Antibody variants against a bacterial antibiotic biosynthesis monooxygenase

The target is a bacterial antibiotic biosynthesis monooxygenase: MPVFRLTEFTSRDMSKMVEFAETIREEVAAAGAEFIDVISVGEGKGIVIAKYATQAKMEAATEINKAAFGKMIAAGIVDSDSIRGQSGEITFSF

The starting antibody Fv, with its heavy (HC) and light (LC) chains each numbered sequentially, is: VH: QVQLVQSGAEVKKPGASVKVSCKASGYTFMDYLMHWVRQAPGQGLEWMGYILYDDGETKYNEKFKGKATMTSDTSASTAYMELSSLRSDDTAVYYCARAIDSGYGGFAYWGQGTTVTVSS VL: DIVMTQSPSTLSASVGDRVTITCKASQSELGEPAWYQQKPGKAPKLLISDVTTLQSGVPSRFSGSGSGTEFTLTISSLQPDDFATYFCQQLYNMVYTFGQGTKLEIK

In silico complex, binder last:
């Protein structure tokens, strides 16, 4: 059963976040998601949207995903106190 | 209902090996990791590792590398953990466990535990 | 590796008391702690995931809080059924670390 992981965050500079994300593209691809998108929702807030084929794959991706966020926090791009995540199965698809 | 049913208690001599089974039902077996947790008599809980069924990928707590081998039979919805070169300090209850529904965090589902006793 | 240290190791309390169990991590991580209750001869029972999320069927007198390296489990009004050992767990980077446990004894 496919699952989605949504991770909210705040960035001081979304343009720098995008530039940094490009530098870690291969590292993040190793997480095994079907896709990972980052959207901007205004006022420096963003959401990472990831789809995994199963919860097992999402759980196994944790180390890679936390390392990627850790690098953004260390670079001062993401506020560590702003990070909030949740996950769920698809209940319905049109 | 999610259920994890483990194999029965084992008594072994030092130097032997043991293979504990954990049969899963009530969910799609390949959708979740299977975790293994140890509890020595009168002691706390120790996470041992997990197995990812897609290709048999495993992650071990460093303490148990070389001691534990985790495998699965997906057609039987069953996970296995083998302990090798048993010593008396391997005496413990061994649990299989699965994460909460549709997320990760805590282990919401546990097997009943398998007591392994290693004595001369 | 992260070490999770619980305090107290043993806690004696009366029915109706408010009790607090503390779990300290050796490092500040992006983990999301869980809390478990275990009764003798039984598997652990998940009470709280993700610091504060109460599991289905768990009484509302249980609550979790904390951030950084320090997390707490609170029982607002202790009941006889709450006699058990409690464990915290840090969940991050595919390394799961349990605290050593707190035995709650009812006076």
């Amino acid at each position: 059963m496919p699952v989605f992981r949504l991770t909210e965050f705040t960035s001081r500079d979304m343009s720098k976040m995008v530039e940094f994300a490009e530098t870690i593209r291969e590292e993040v691809a190793a997480a095994g998601a079907e896709f990972i998108d980052v959207i901007s929702v205004g006022e420096g807030k963003g959401i990472v949207i990831a789809k995994y084929a199963t919860q097992a794959k999402m759980e196994a991706a944790t180390e890679i995903n936390k390392a990627a966020f850790g690098k953004m926090i260390a670079a001062g791009i993401v506020d560590s106190d702003s990070i909030r995540g949740q996950s769920g199965e698809i209940t319905f698809s049109f | 209902q999610v259920q994890l049913v483990q194999s029965g208690a084992e008594v072994k001599k030092p130097g032997a090996s043991v293979k504990v089974s954990c049969k899963a039902s009530g969910y799609t077996f390949m959708d979740y990791l299977m975790h293994w947790v140890r509890q020595a008599p009168g002691q706390g809980l120790e996470w041992m590792g997990y197995i990812l069924y897609d290709d048999g990928e495993t992650k071990y707590n460093e303490k148990f590398k070389g001691k534990a081998t985790m495998t699965s039979d997906t057609s039987a919805s069953t996970a296995y953990m083998e302990l090798s070169s048993l010593r008396s300090d391997d005496t413990a209850v061994y649990y299989c466990a699965r994460a909460i529904d549709s997320g990760y965090g805590g282990f919401a589902y546990w097997g009943q535990g398998t007591t392994v006793t290693v004595s001369s | 590796d992260i070490v999770m240290t619980q305090s107290p190791s043993t806690l004696s309390a009366s029915v109706g008391d408010r009790v607090t169990i503390t779990c300290k991590a050796s490092q500040s991580e992006l983990g999301e702690p869980a809390w478990y209750q275990q009764k003798p001869g039984k598997a652990p029972k998940l009470l709280i995931s993700d610091v504060t999320t109460l599991q289905s069927g768990v009484p509302s007198r249980f609550s979790g809080s904390g951030s950084g390296t320090e997390f707490t489990l609170t029982i607002s009004s202790l009941q006889p059924d709450d006699f058990a050992t409690y464990f915290c767990q840090q969940l991050y980077n595919m390394v799961y670390t349990f605290g050593q446990g707190t035995k709650l004894e009812i006076k």

None of these antibodies has been made or tested, so every structure and binding effect here is a prediction.

Taken as a whole, the HC Y50G+G103Y+Y104L variant is predicted to bind far less tightly than the starting design. In the start, HC Y104 hydrogen bonds to target R5 and rests against target M58 and E59, the HC G103 backbone bonds to target Q55, and HC Y50 grazes target A60. The variant has no reliable modelled position. Crowding at HC 103 or losing the ring at HC 104 could be responsible, but the mutations cannot be separated.

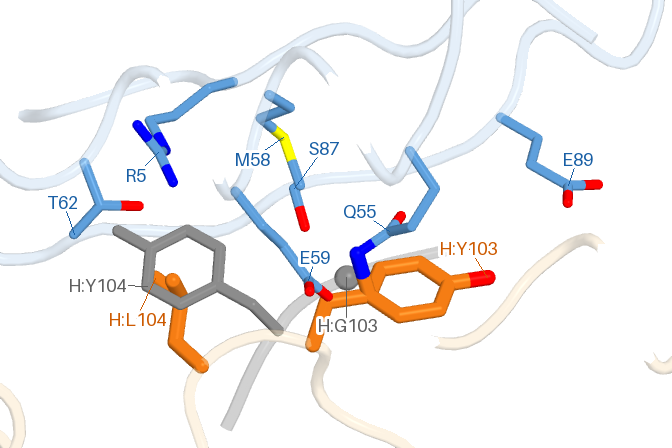
HC G103Y+Y104L, with old side chains in gray, new ones in orange and target residues, including R5, Q55 and M58, in blue. In every panel, a dashed line is a polar contact in that particular model; the text counts only contacts that most of the models share.

If the starting design is given HC L52D, it is expected to bind worse. The leucine lies against A56 on a target helix, and aspartate replaces that greasy surface with a charge. The variant cannot be placed with confidence, so the cause stays uncertain.

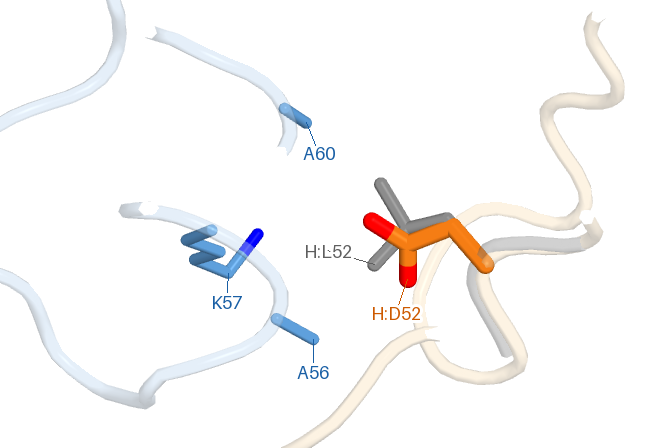
HC L52D laid onto the earlier design's pose, near target A56, K57 and A60.

Following HC S102Y+Y104F plus LC D50I, the target is predicted to be bound about as well as by the start. HC Y102 keeps the backbone bond to target Q55 and reaches target V3 and E89. HC F104 loses the hydrogen bond to target R5 but preserves the ring's packing, while LC I50 gives up a faint touch on target G85. Gains and losses may cancel, or the ring may matter more than its hydroxyl.

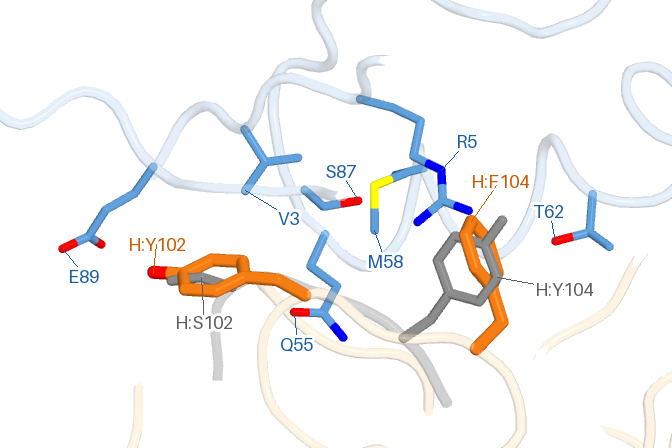
HC S102Y+Y104F among target V3, R5, Q55, M58 and E89.

Once HC L33Y+Y50W+D101L is introduced, the antibody becomes a weaker predicted binder than the start. Originally, HC L33 sits against target A56 and E59, while HC Y50 and D101 only skim target A60 and Q55, respectively. Larger rings may fit poorly against the helix, though there is no dependable structure to confirm it.

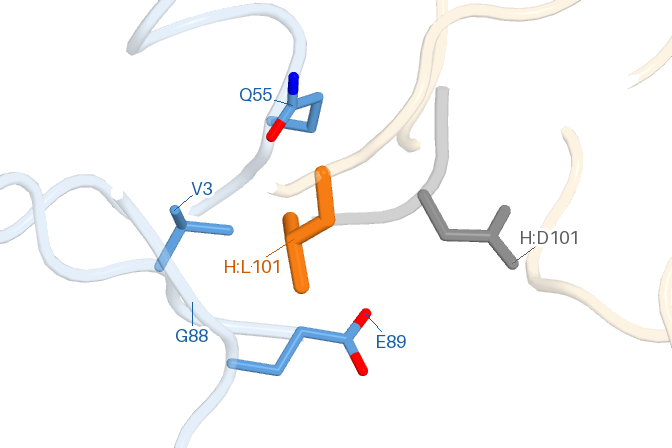
HC D101L with target V3, Q55, G88 and E89.

Taken alone, the LC M94G variant is predicted to bind more tightly than the start. The methionine leans on target E63, whereas glycine hardly reaches it, and HC S102 also loses its backbone bond to target S87. These losses do not explain the gain, although glycine might let the loop settle more comfortably. This becomes the best design so far, and LC M94G is carried forward.

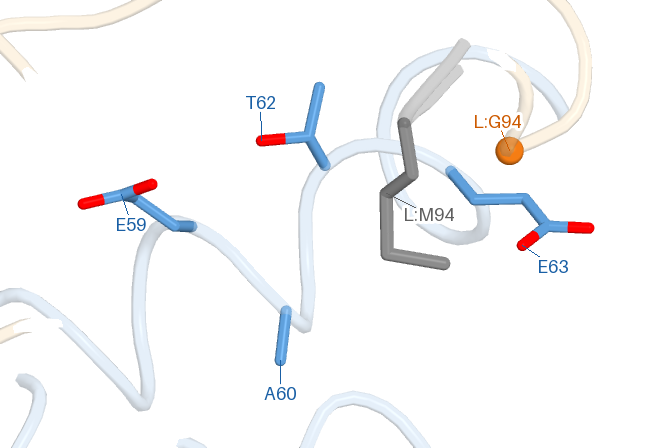
LC M94G beside target E59, A60, T62 and E63.

If this design is given HC Y32A+L52D+D54E, it is expected to bind much as before. HC A32 gives up the tyrosine's packing against target Q55, and some HC CDR3 contacts fall away. The salt bridge from HC 54 to target K57 disappears, but HC D52 and D55 now pair with that lysine, perhaps making up the difference. The mutations are not kept.

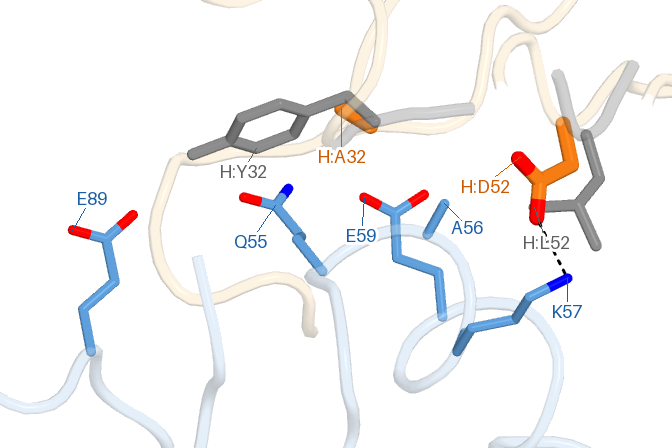
HC Y32A+L52D near target Q55, A56, K57 and E59.

Following HC Y32R, the target is predicted to be bound worse than by the best design so far. Arginine keeps the contact with target Q55 and adds a salt bridge to target E59. However, HC H35 loses its hydrogen bond to that glutamate, and HC D31 loses contacts with target T54 and Q55. The new charge pair seems to cost more in nearby interactions than it supplies.

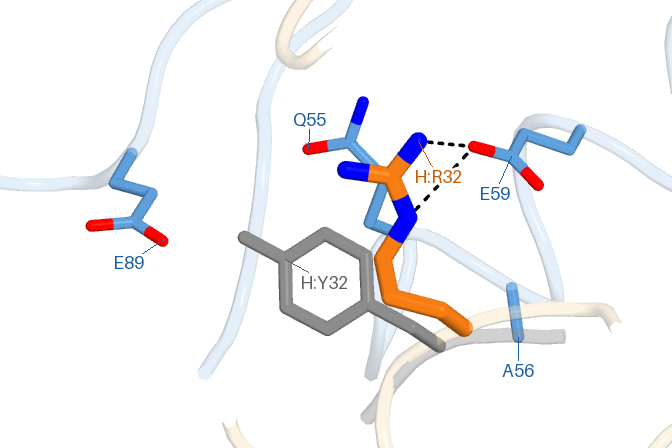
HC Y32R with target Q55, A56, E59 and E89.

Once HC I100T is introduced, predicted binding is neither tighter nor weaker. Both residues bond to target Q55 through the backbone, which may be why the side chain can change. Lost packing of HC S102 on target G88 and HC Y104 on target M58 carries no evident cost. The isoleucine stays.

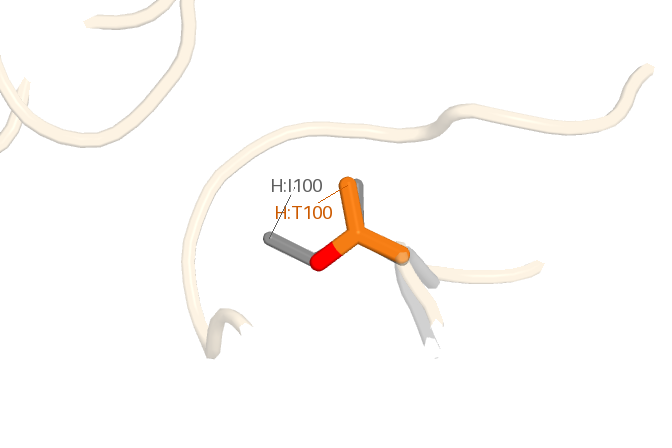
HC I100T, with no target residue close enough to draw.

Taken together, HC Y32S+Y50M+K59Y gives far weaker predicted binding than the best design so far. It removes the ring against target Q55, the tyrosine grazing target A60 and the lysine that forms a salt bridge with target E63. No trustworthy pose emerges, so the lost charge pair is only one suspect.

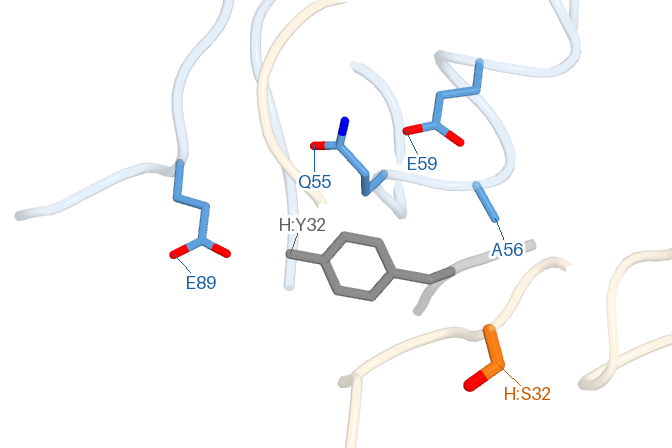
HC Y32S near target Q55, A56, E59 and E89.

If the antibody is given HC Y50F+D55G+Y104R, it is expected to bind worse. HC Y104 nestles against target R5, M58 and T62, whereas arginine touches target Q86 and puts a positive charge close to target R5. Repulsion is a plausible cause, though HC F50 and G55 also surrender light contacts with target A60 and K57.

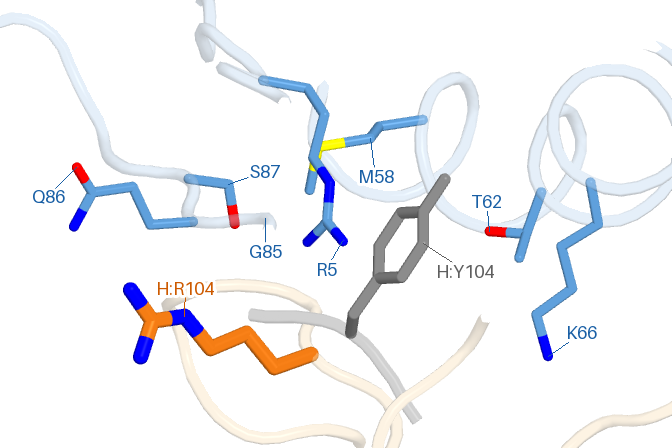
HC Y104R among target R5, M58, T62 and Q86.

Following HC L52D+Y53P+Y104W, the target is predicted to be bound better than by the best design so far. HC D52 trades packing on target A56 for a salt bridge to target K57, which HC D55 also engages. HC W104 lies against target R5, and HC L33 gains contact with target A60. HC 53 has no steady contact before or after. Since HC L52D alone hurt the start, its value probably depends on context, perhaps a loop shaped by proline. All three mutations are carried forward.

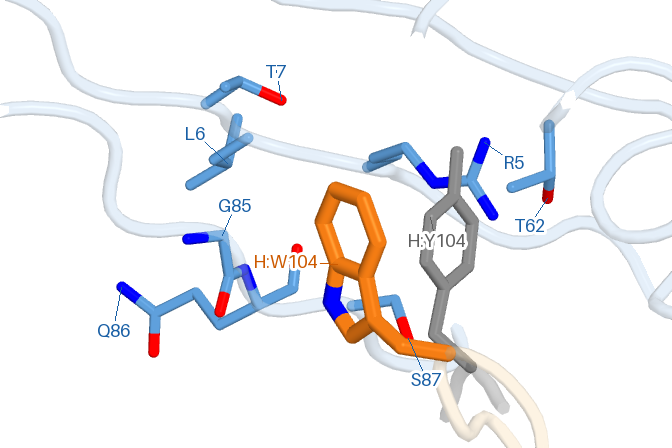
HC Y104W beside target R5, T7, T62 and G85.

Once HC M30T+H35Y+G103A is added, the antibody becomes a tighter predicted binder again. Where glycine made only glancing contacts, HC A103 forms backbone hydrogen bonds to R5 and S87 on the target's strands and fits against target G85 and Q86. HC Y35 preserves the hydrogen bond to target E59, HC T30 brushes target T54, and HC Y50 settles onto target A60. The gain belongs to the set, and all three are kept.

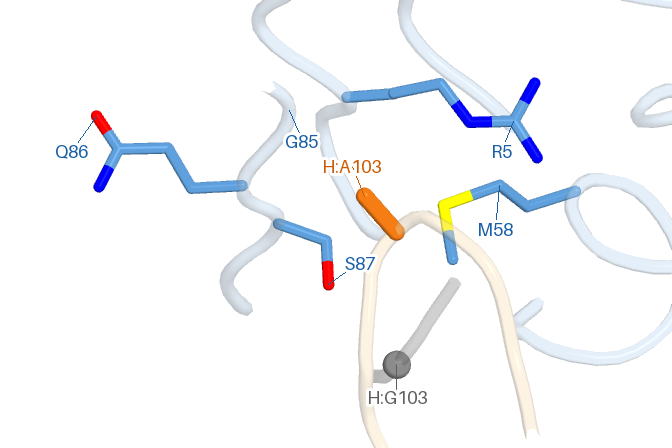
HC G103A, with the old binder laid onto the new pose, near target R5, G85, Q86 and S87.

As a group, HC Y32R+Y35R+S102A is predicted to bind far less tightly than the best design so far. Both arginines form salt bridges to target E59, replacing the hydrogen bond from HC Y35, while HC 102 stays marginal. Meanwhile, HC D31 loses its backbone bond to target Q55, and HC A103 loses its hold on target R5 and G85. Crowding long, positive side chains around one glutamate may disturb the surrounding fit.

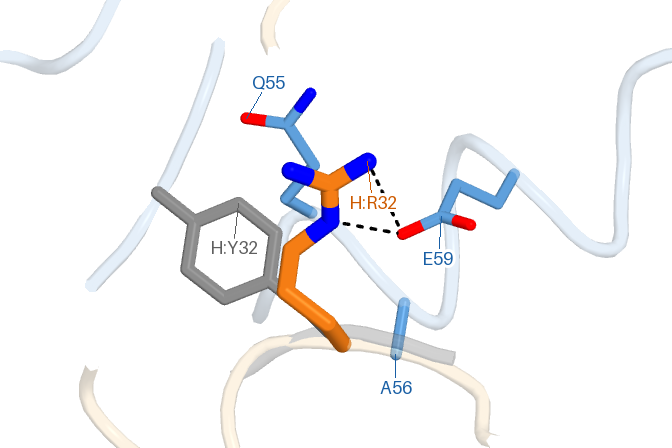
HC Y32R beside target Q55, A56 and E59.

If the best design so far is given HC A103G, it is expected to bind about the same. Glycine retains the backbone bond to target S87 but drops the contacts with target R5, G85 and Q86. This reversal suggests that the alanine alone does not account for the gain from HC M30T+H35Y+G103A. The alanine stays in place.

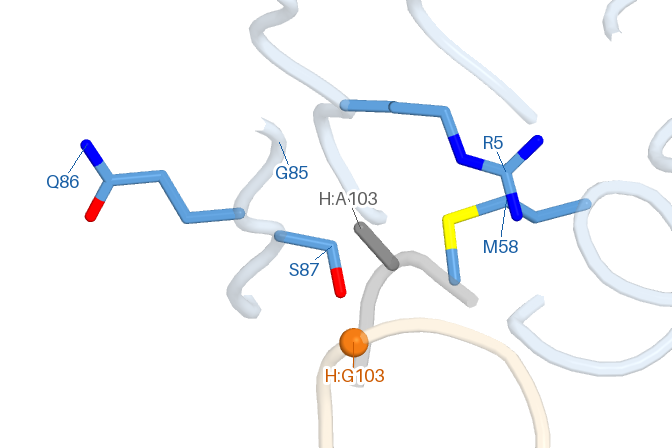
HC A103G with target R5, G85, Q86 and S87.

Following HC A99N, the target is predicted to be bound about as well as before. Asparagine presses against target E59, which alanine scarcely reaches. The added contact brings no clear benefit, possibly because burying a polar amide has its own cost, and the mutation is not kept.

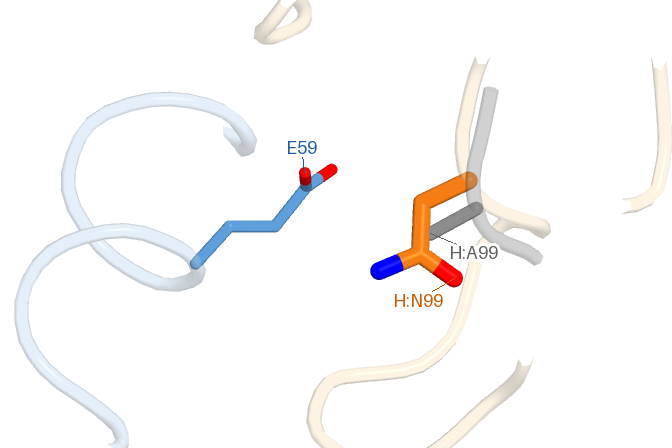
HC A99N next to target E59.

The best design overall combines LC M94G with HC M30T+H35Y+L52D+Y53P+G103A+Y104W. It has a confidently modelled interface and is predicted to bind far better than the start. Its sequence is: VH: QVQLVQSGAEVKKPGASVKVSCKASGYTFTDYLMYWVRQAPGQGLEWMGYIDPDDGETKYNEKFKGKATMTSDTSASTAYMELSSLRSDDTAVYYCARAIDSAWGGFAYWGQGTTVTVSS VL: DIVMTQSPSTLSASVGDRVTITCKASQSELGEPAWYQQKPGKAPKLLISDVTTLQSGVPSRFSGSGSGTEFTLTISSLQPDDFATYFCQQLYNGVYTFGQGTKLEIK

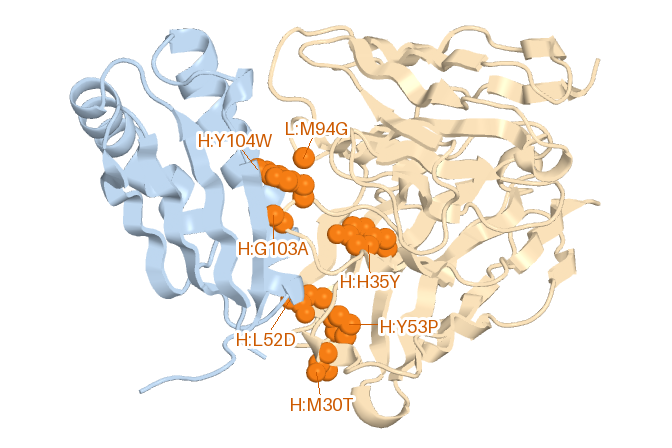
The whole final complex, with the target in pale blue, the binder in pale orange and side chains that differ from the start as orange spheres.

Along the target's helix, the predictions favor complementary charges and modest packing. HC D52, D54 and D55 surround target K57, HC K59 pairs with target E63, and HC Y35 offers target E59 a neutral hydrogen bond. HC D31 holds target Q55 and A56 through its backbone, HC Y32 rests on target Q55, and the nonpolar HC L33 covers target A56, E59 and A60. LC L30 and L91 add packing around target K66, and glycine is preferred to methionine at LC 94.

Toward the strands, the predictions favor glycine or alanine at HC 103, close enough for backbone bonding, and an aromatic ring at HC 104. In the final model, that tryptophan lies against target T62, N65, K66 and G85. The clearest substitution to avoid is arginine at HC 32, and aspartate at HC 52 fares well only alongside other changes. Combined mutations also cast doubt on arginine at HC 35 or 104, bulk at HC 33 or 103, and losing HC K59. In these models, an extra salt bridge is a poor trade when it unsettles the hydrogen bonds around target Q55 and E59.